Q: The target is the phage head closure protein from Lactobacillales.

Target sequence: DFRNKAEFGTYESMPNKFTGVSVPKFVSKFTLHYKPHTRTLNQQYLAISAGESESGIIVIRHNPKVVEGLAVRLNGTVYNVDKISP

Starting minibinder: NKHEEEEEDEYEPYVRIRYNPRAAIIQILDYLNDAEIKSSKEAERQLKRFKRALKIMEKQGKKREARYFQRILKNMEKAIKKLKEEEEEEAKSQ

Co-folded model of the target and the binder:
Amino acid sequence: DFRNKAEFGTYESMPNKFTGVSVPKFVSKFTLHYKPHTRTLNQQYLAISAGESESGIIVIRHNPKVVEGLAVRLNGTVYNVDKISP
Amino acid sequence: NKHEEEEEDEYEPYVRIRYNPRAAIIQILDYLNDAEIKSSKEAERQLKRFKRALKIMEKQGKKREARYFQRILKNMEKAIKKLKEEEEEEAKSQ
């Protein structure tokens, strides 16, 4: 089911009116659709056991713009792209 | 001979993503900045989430980054206080 959207982007420093200081802000650069990878629950549990925050795996069509180090926003939450596997 | 990456990849790669407390804090700040906040009560809920993410950042050993965001936390608390005062003024005008 390819209805899930993922926004890939970077962090850029911008003024924040609420706090009165400049902070990094997620800036979307391009959007792809993805499938969640529910069969990797063991990998999610291993990350949690290692003391990491929540992590997961998504599946996308190949796109050379997707590289490690990008930020990605899913369902309103921003994650880091940690690893890309074929 | 070393193998190179395939020239064409017809398969769908797996992308591992990881929750990042810095990203969570920034998202909270952006949310508050965009005037999506209608009440100080919601801003205080976001403050609690901010503090939780900051604690995770400290557990990760990122002490200098945590101190930076603690300064922003103080500004956030001041902004929430101002928002409460504005809500009281608007209530009187109604």
């Amino acid at each position: 089911d390819f209805r899930n959207k993922a926004e890939f982007g970077t962090y850029e420093s911008m003024p924040n009116k609420f706090t009165g200081v400049s902070v990094p802000k997620f800036v979307s650069k391009f959007t792809l659709h993805y499938k969640p990878h529910t069969r990797t629950l063991n990998q999610q549990y291993l990350a949690i056991s290692a003391g990491e925050s929540e992590s997961g795996i998504i599946v996308i069509r190949h796109n050379p713009k997707v590289v490690e180090g990008l930020a990605v926003r899913l369902n309103g939450t921003v994650y880091n792209v940690d690893k890309i596997s074929p | 001979n070393k193998h190179e990456e395939e020239e064409e990849d017809e398969y769908e790669p797996y992308v591992r993503i990881r929750y990042n407390p810095r990203a969570a804090i920034i998202q909270i700040l952006d949310y508050l900045n965009d005037a999506e906040i209608k009440s100080s009560k919601e801003a205080e809920r976001q403050l609690k989430r901010f503090k939780r993410a900051l604690k995770i950042m400290e557990k990760q050993g990122k002490k200098r980054e945590a101190r930076y965001f603690q300064r922003i936390l103080k500004n956030m608390e001041k902004a929430i206080k101002k928002l409460k005062e504005e809500e009281e003024e608007e209530a009187k005008s109604q």

A: All structures and binding effects here are computed predictions, not experimental measurements.

Q: Where does the binder mutant D9N/A23P/L29N stand relative to the starting design?

A: Behind it in predicted binding, so it is dropped. Originally, binder A23 rests against target V78, L29 touches target V23 and hydrogen-bonds through its backbone to N16, and binder D9 has no stable partner. The mutant cannot be placed reliably. Proline may disturb the first helix, but no single mutation can be blamed.

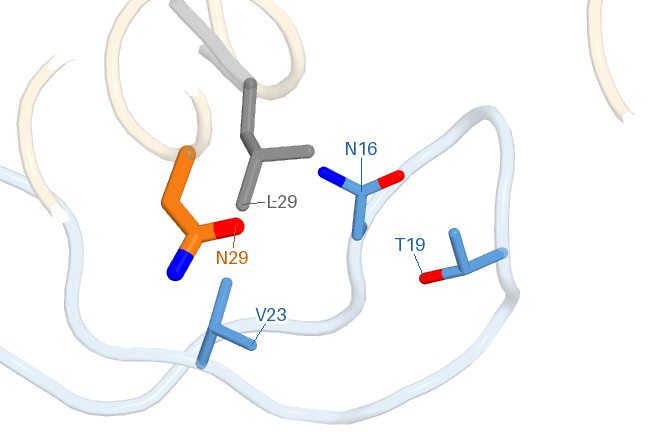
L29N near target N16, T19 and V23, with the old side chain gray, the new one orange and target residues blue. Throughout, dashed lines are the polar contacts of just the one model drawn; the text follows the consensus of the predictions, so the two can differ.

Q: Does Y19L improve binding?

A: No, predicted binding is worse, so tyrosine stays. Y19, on the binder's first strand, lies against target T77 and Y79. Leucine lacks its ring and hydroxyl, but without a reliable mutant structure the cause is uncertain.

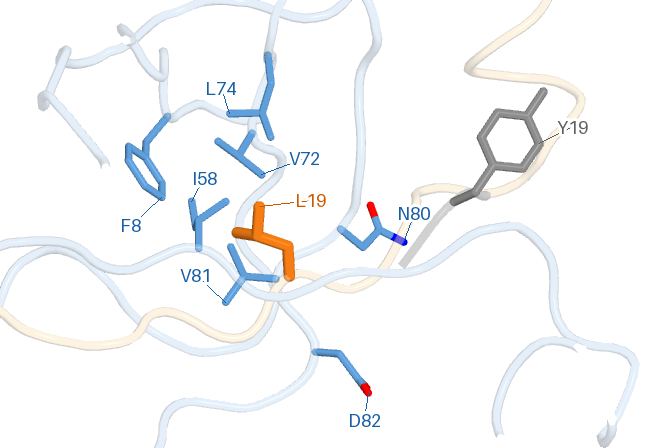
Y19L overlaid on the earlier pose, near target I58, V72, L74 and V81.

Q: Is A79R likely to harm binding?

A: No, a large benefit is predicted, and it is kept. In the binder's third helix, alanine only touches target F18. Arginine preserves that contact and hydrogen-bonds to the backbone of target K17 and F18, probably securing this loop with its long reach. Binder L83 also gains contact with target F18, and binder I17 with target V72.

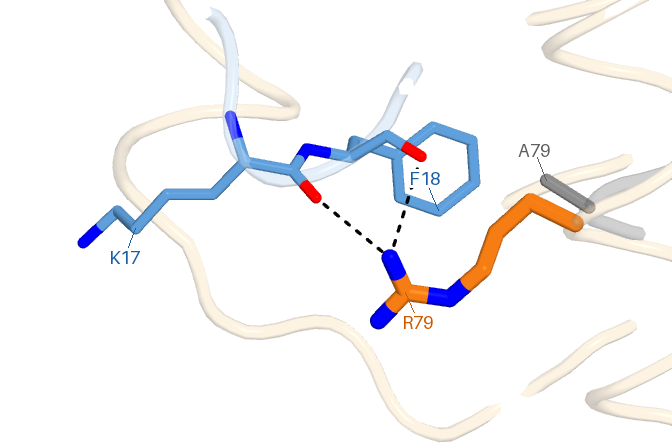
A79R beside target K17 and F18, with the old binder overlaid on the new pose.

Q: Does I56M strengthen or weaken the complex?

A: It strengthens the modelled complex and is carried forward. I56, in the binder's second helix, has no lasting target contact, whereas methionine meets target G51. The longer, flexible side chain presumably reaches a loop that branched isoleucine cannot.

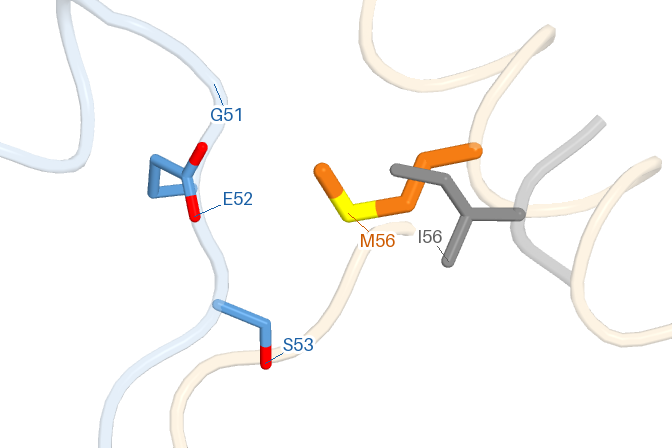
I56M near target G51, E52 and S53.

Q: Would the binder bind better or worse after R18K?

A: Neither, it is predicted to be similar, so arginine remains. Both residues pair the binder's strand with the backbone of target N80. Arginine also touches target S55 and forms a salt bridge with D82, while lysine simply rests against D82. That salt bridge appears dispensable.

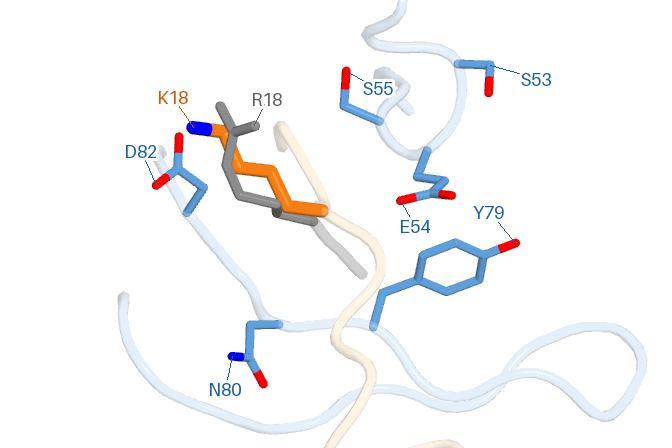
R18K near target S55, N80 and D82.

Q: Is I17W/E36R/M76W a stronger binder than the best design so far?

A: No, it is predicted to be far weaker and is discarded. Binder loop residue 36 loses its salt bridge to target K17, and residue 76, in the third helix, loses target F18. On the binder's strand, W17 keeps its backbone bond to target G56 but trades V72 for S55, I57 and I58, and the binder shifts. Added bulk and reversed charge could both contribute.

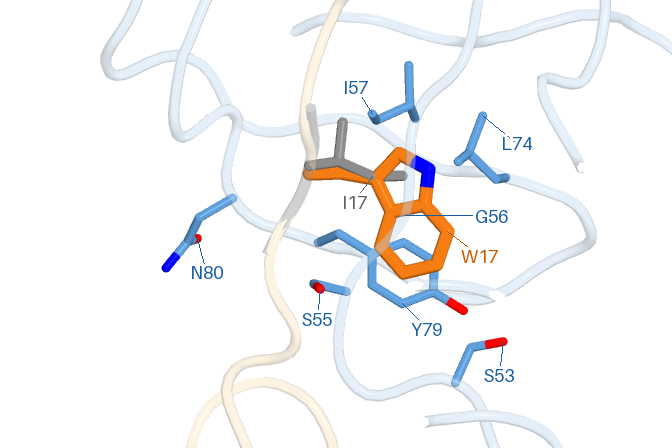
I17W among target S55, G56, I57, L74 and Y79.

Q: Where does F69W stand against the best design so far?

A: Level with it in predicted binding, so phenylalanine stays. Either ring in the binder's third helix lies against target P24, and the larger one finds no additional partner.

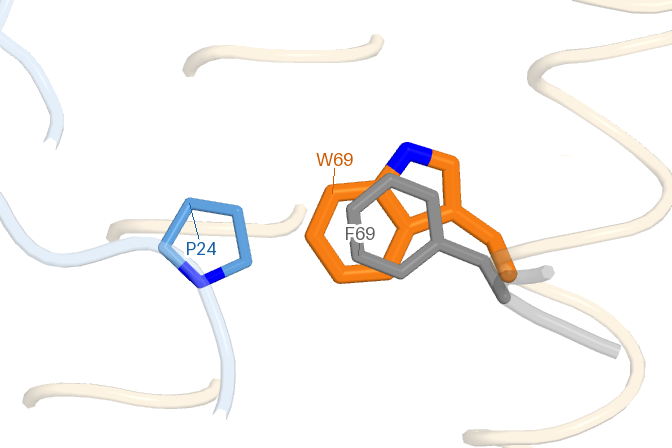
F69W beside target P24.

Q: Does Y19L improve binding with R79 and M56 now in the binder?

A: No, predicted binding is much worse, and it is dropped again. Binder Y19 here touches target T77 and Y79, while its backbone bonds to target S53 and E54. With leucine no dependable arrangement emerges, so the gains elsewhere apparently cannot compensate.

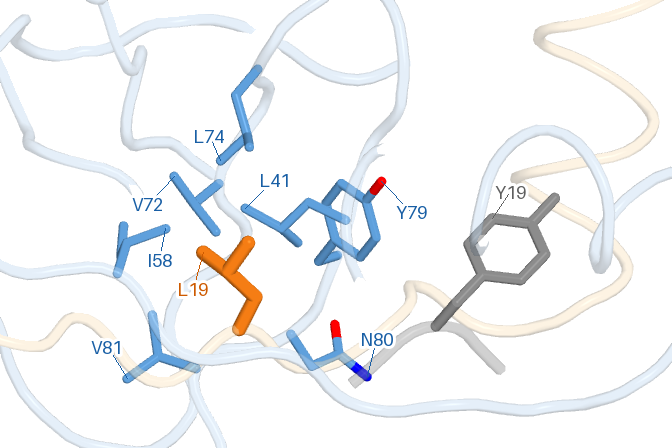
Y19L overlaid on the earlier pose, near target V72, L74 and Y79.

Q: Is Y11G likely to be harmful?

A: Yes, it is expected to hurt binding and is not kept. Binder Y11, in a loop, makes a backbone hydrogen bond with target H62 and touches P86. Glycine loses both, perhaps because it makes the loop too flexible.

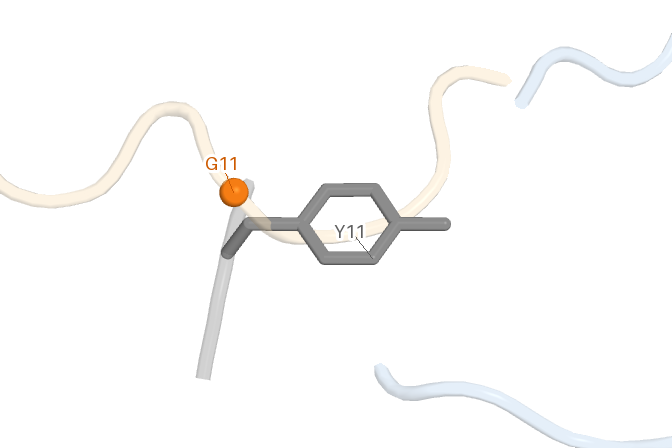
Y11G, with the old binder overlaid on the new pose and no target residue near enough to draw.

Q: Does R22K/I72F/R79M strengthen or weaken the complex?

A: It greatly weakens the predicted complex and is rejected. Beforehand, the binder's helices set R22 against target Y11, I72 against target V23, and R79 against target K17 and F18. The mutant's placement is uncertain. Methionine cannot reproduce arginine's hydrogen bonds, but the other mutations may share the blame.

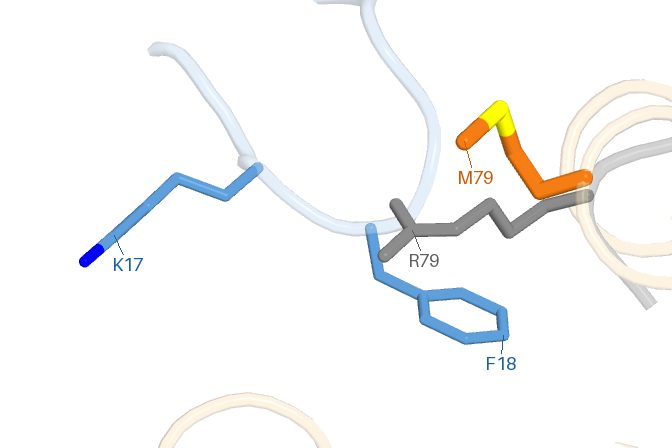
R79M overlaid on the earlier pose, beside target K17 and F18.

Q: Would binding be better or worse after P13Q?

A: Better, by prediction, so it is adopted. Both residues on the binder's strand bond to the backbone of target I60 and touch H62. Glutamine exchanges packing against target I60 for I84, and adds hydrogen bonds to H62 and the backbone of N63. Its amide seems well suited to this polar loop.

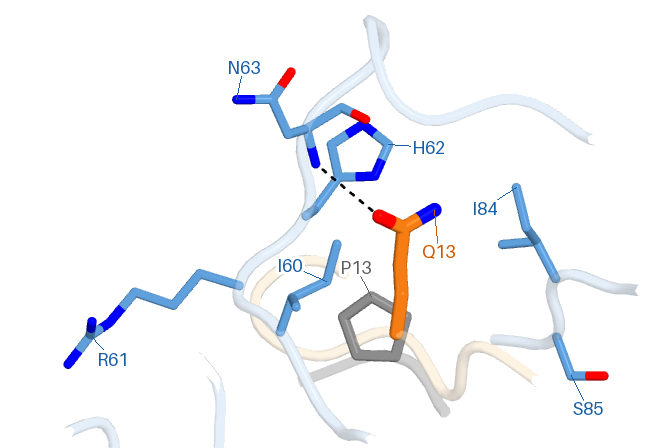
P13Q near target I60, H62, N63 and I84.

Q: Is the Y19N mutant a stronger binder than the best design so far?

A: No, it is computed to be about equivalent and is set aside. Asparagine retains the backbone bond to target E54 but gives up tyrosine's contacts with target I48, T77 and Y79. Binder I80 also loses target F18. The ring therefore seems unnecessary here. Given leucine's results, polarity may matter more, although the surrounding designs differ.

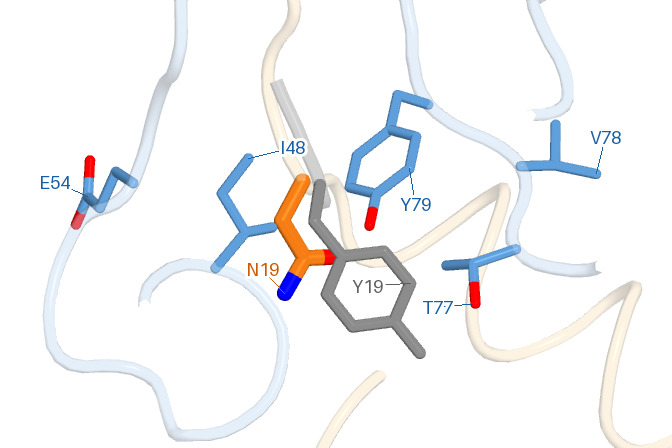
Y19N near target I48, E54, T77 and Y79.

Q: Where does Y19N/I26V/Q27T stand relative to the best design so far?

A: Ahead in predicted binding, and all three are carried forward. Binder N19 now bonds to the backbone of target S49 as well as E54, and touches Y79. In the binder's first helix, V26 adds target K25 and F26 to isoleucine's partners, Y11 and P24. Binder T27 hydrogen-bonds to the backbone of target V78, which glutamine only grazes. Binder A23 and D30 gain contacts too. Smaller side chains may let the helix settle closer, but the credit belongs to the combination.

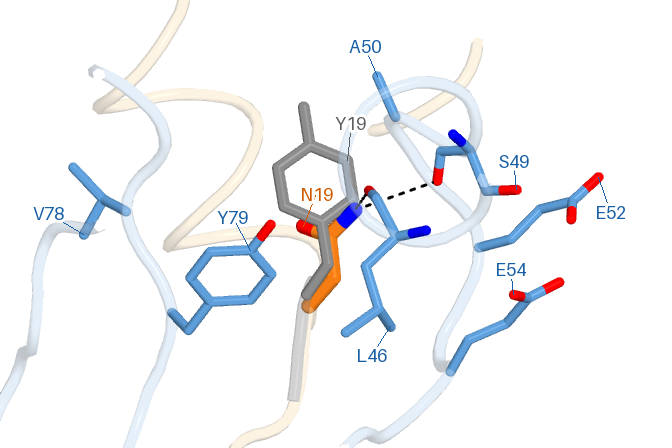
Y19N near target S49, E54, V78 and Y79.

Q: Does E36T improve binding?

A: No, it makes predicted binding far worse, so glutamate stays. Short, neutral threonine cannot keep the binder loop's salt bridge to target K17. Binder N20, V26 and L29 also lose contacts, though D30 gains a salt bridge to target R73. The negative charge at 36 probably helps position the binder.

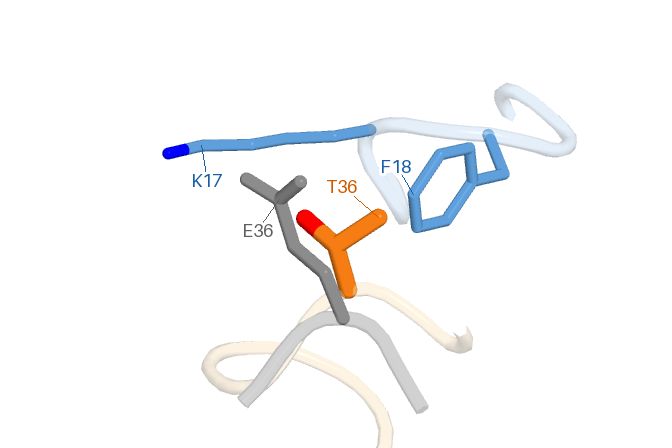
E36T beside target K17 and F18.

Q: Is F69L likely to harm binding?

A: Yes, harm is predicted, and it is dropped. Leucine loses the contact with target P24 that both phenylalanine and tryptophan make, and contacts around the binder's first helix rearrange. Aromatic rings stack well against proline, which may explain the preference.

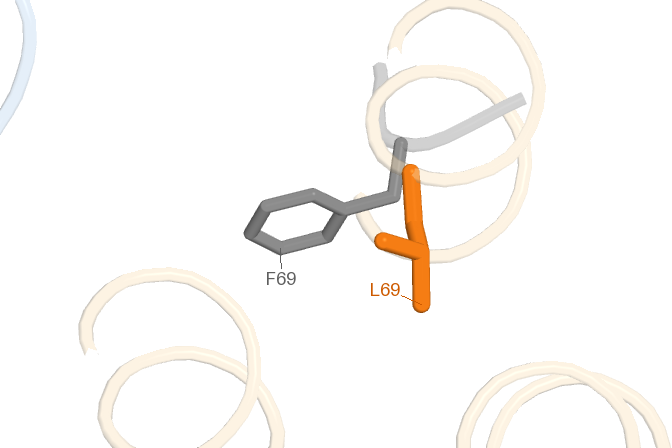
F69L, with the old binder overlaid on the new pose and no target residue close enough to show.

Q: Does L29N alone strengthen or weaken the complex?

A: It sharply weakens the modelled complex, so leucine remains. Binder L29 rests on target V23 and bonds through its backbone to target N16. Asparagine only brushes these residues and P24, and binder D30 loses its salt bridge to target K25 while gaining one to R73. This patch appears to need a hydrophobic partner.

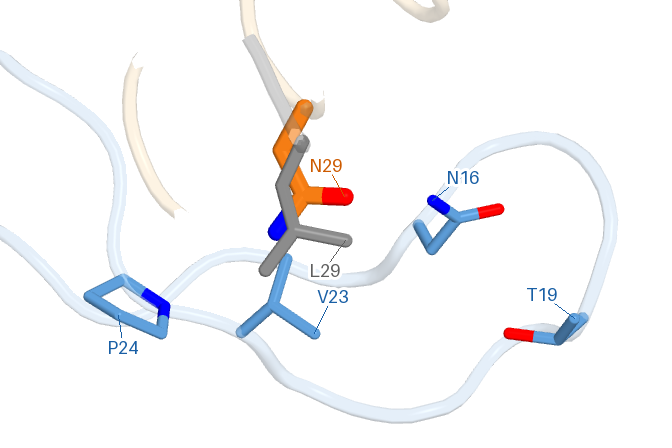
L29N near target N16, V23 and P24.

Q: Would the binder bind better or worse after V15H?

A: Neither, similar binding is expected, and valine stays. This binder strand position keeps its backbone bond to target I58 and its contact with I60, while exchanging packing against I58 and V81 for I84. Other contacts come and go. Backbone pairing may count for more than the side chain here.

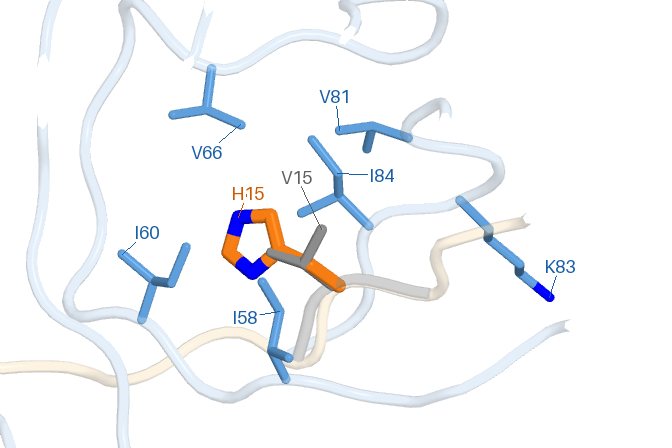
V15H among target I58, I60, V81 and I84.

Q: Is the Y11Q mutant a stronger binder than the best design so far?

A: No, the predictions are roughly equal, so tyrosine is retained. Glutamine loses tyrosine's packing and additional hydrogen bond with target H62 but preserves the backbone bond. Glycine loses that bond and fares worse, suggesting it is the more important interaction.

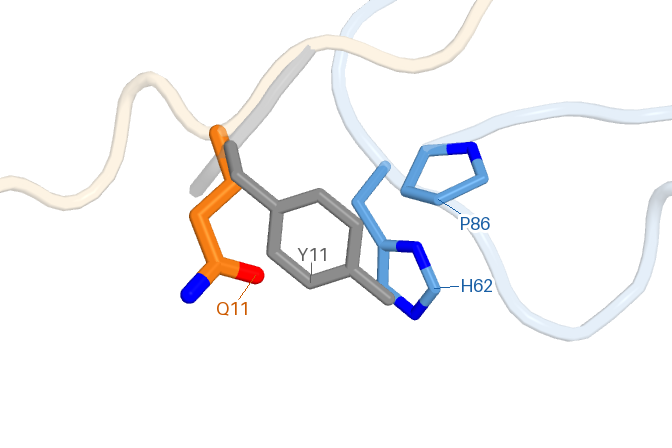
Y11Q near target H62 and P86.

Q: Which design is best overall?

A: The one carrying P13Q/Y19N/I26V/Q27T/I56M/A79R, which is predicted to bind far better than the start, with a confidently modelled interface.

Final sequence: NKHEEEEEDEYEQYVRIRNNPRAAIVTILDYLNDAEIKSSKEAERQLKRFKRALKMMEKQGKKREARYFQRILKNMEKRIKKLKEEEEEEAKSQ

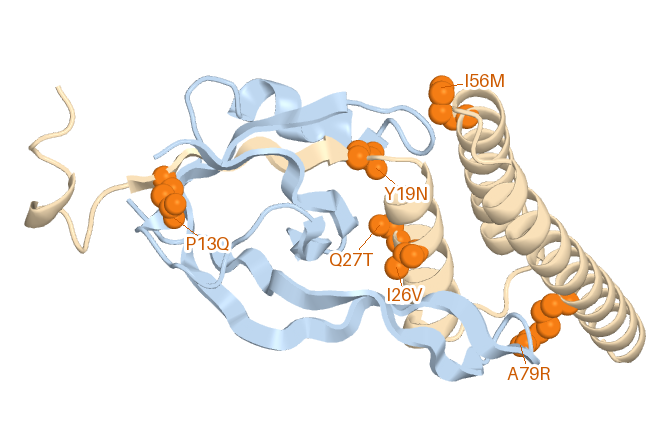
The whole final complex, with the target pale blue, the binder pale orange and side chains that differ from the start as orange spheres.

Q: What does this target want from a binder?

A: The predictions favor a binder strand, around positions 13 to 19, whose backbone pairs with target E54 to I60 on one side and N80 to S85 on the other. Glutamine at 13 suits the target's H62 loop. Some binder side chains can vary, with glutamine tolerated at 11, histidine at 15 and lysine at 18. Position 19 accepts tyrosine or asparagine, and asparagine together with V26 and T27 does better still.

They also favor a firm hold on the target's K17 and F18 loop, using binder arginine at 79 for backbone hydrogen bonds, glutamate at 36 for a salt bridge, and hydrophobic L32, M76 and L83 around the ring. Binder position 29 suits leucine against target V23, 69 an aromatic ring against target P24, and 56 a methionine reaching target G51.

They argue against binder glycine at 11, leucine at 19 or 69, asparagine at 29 and losing the negative charge at 36. Proline at 23, tryptophan at 17 or 76 and methionine at 79 are also suspect, though each appears only alongside other mutations.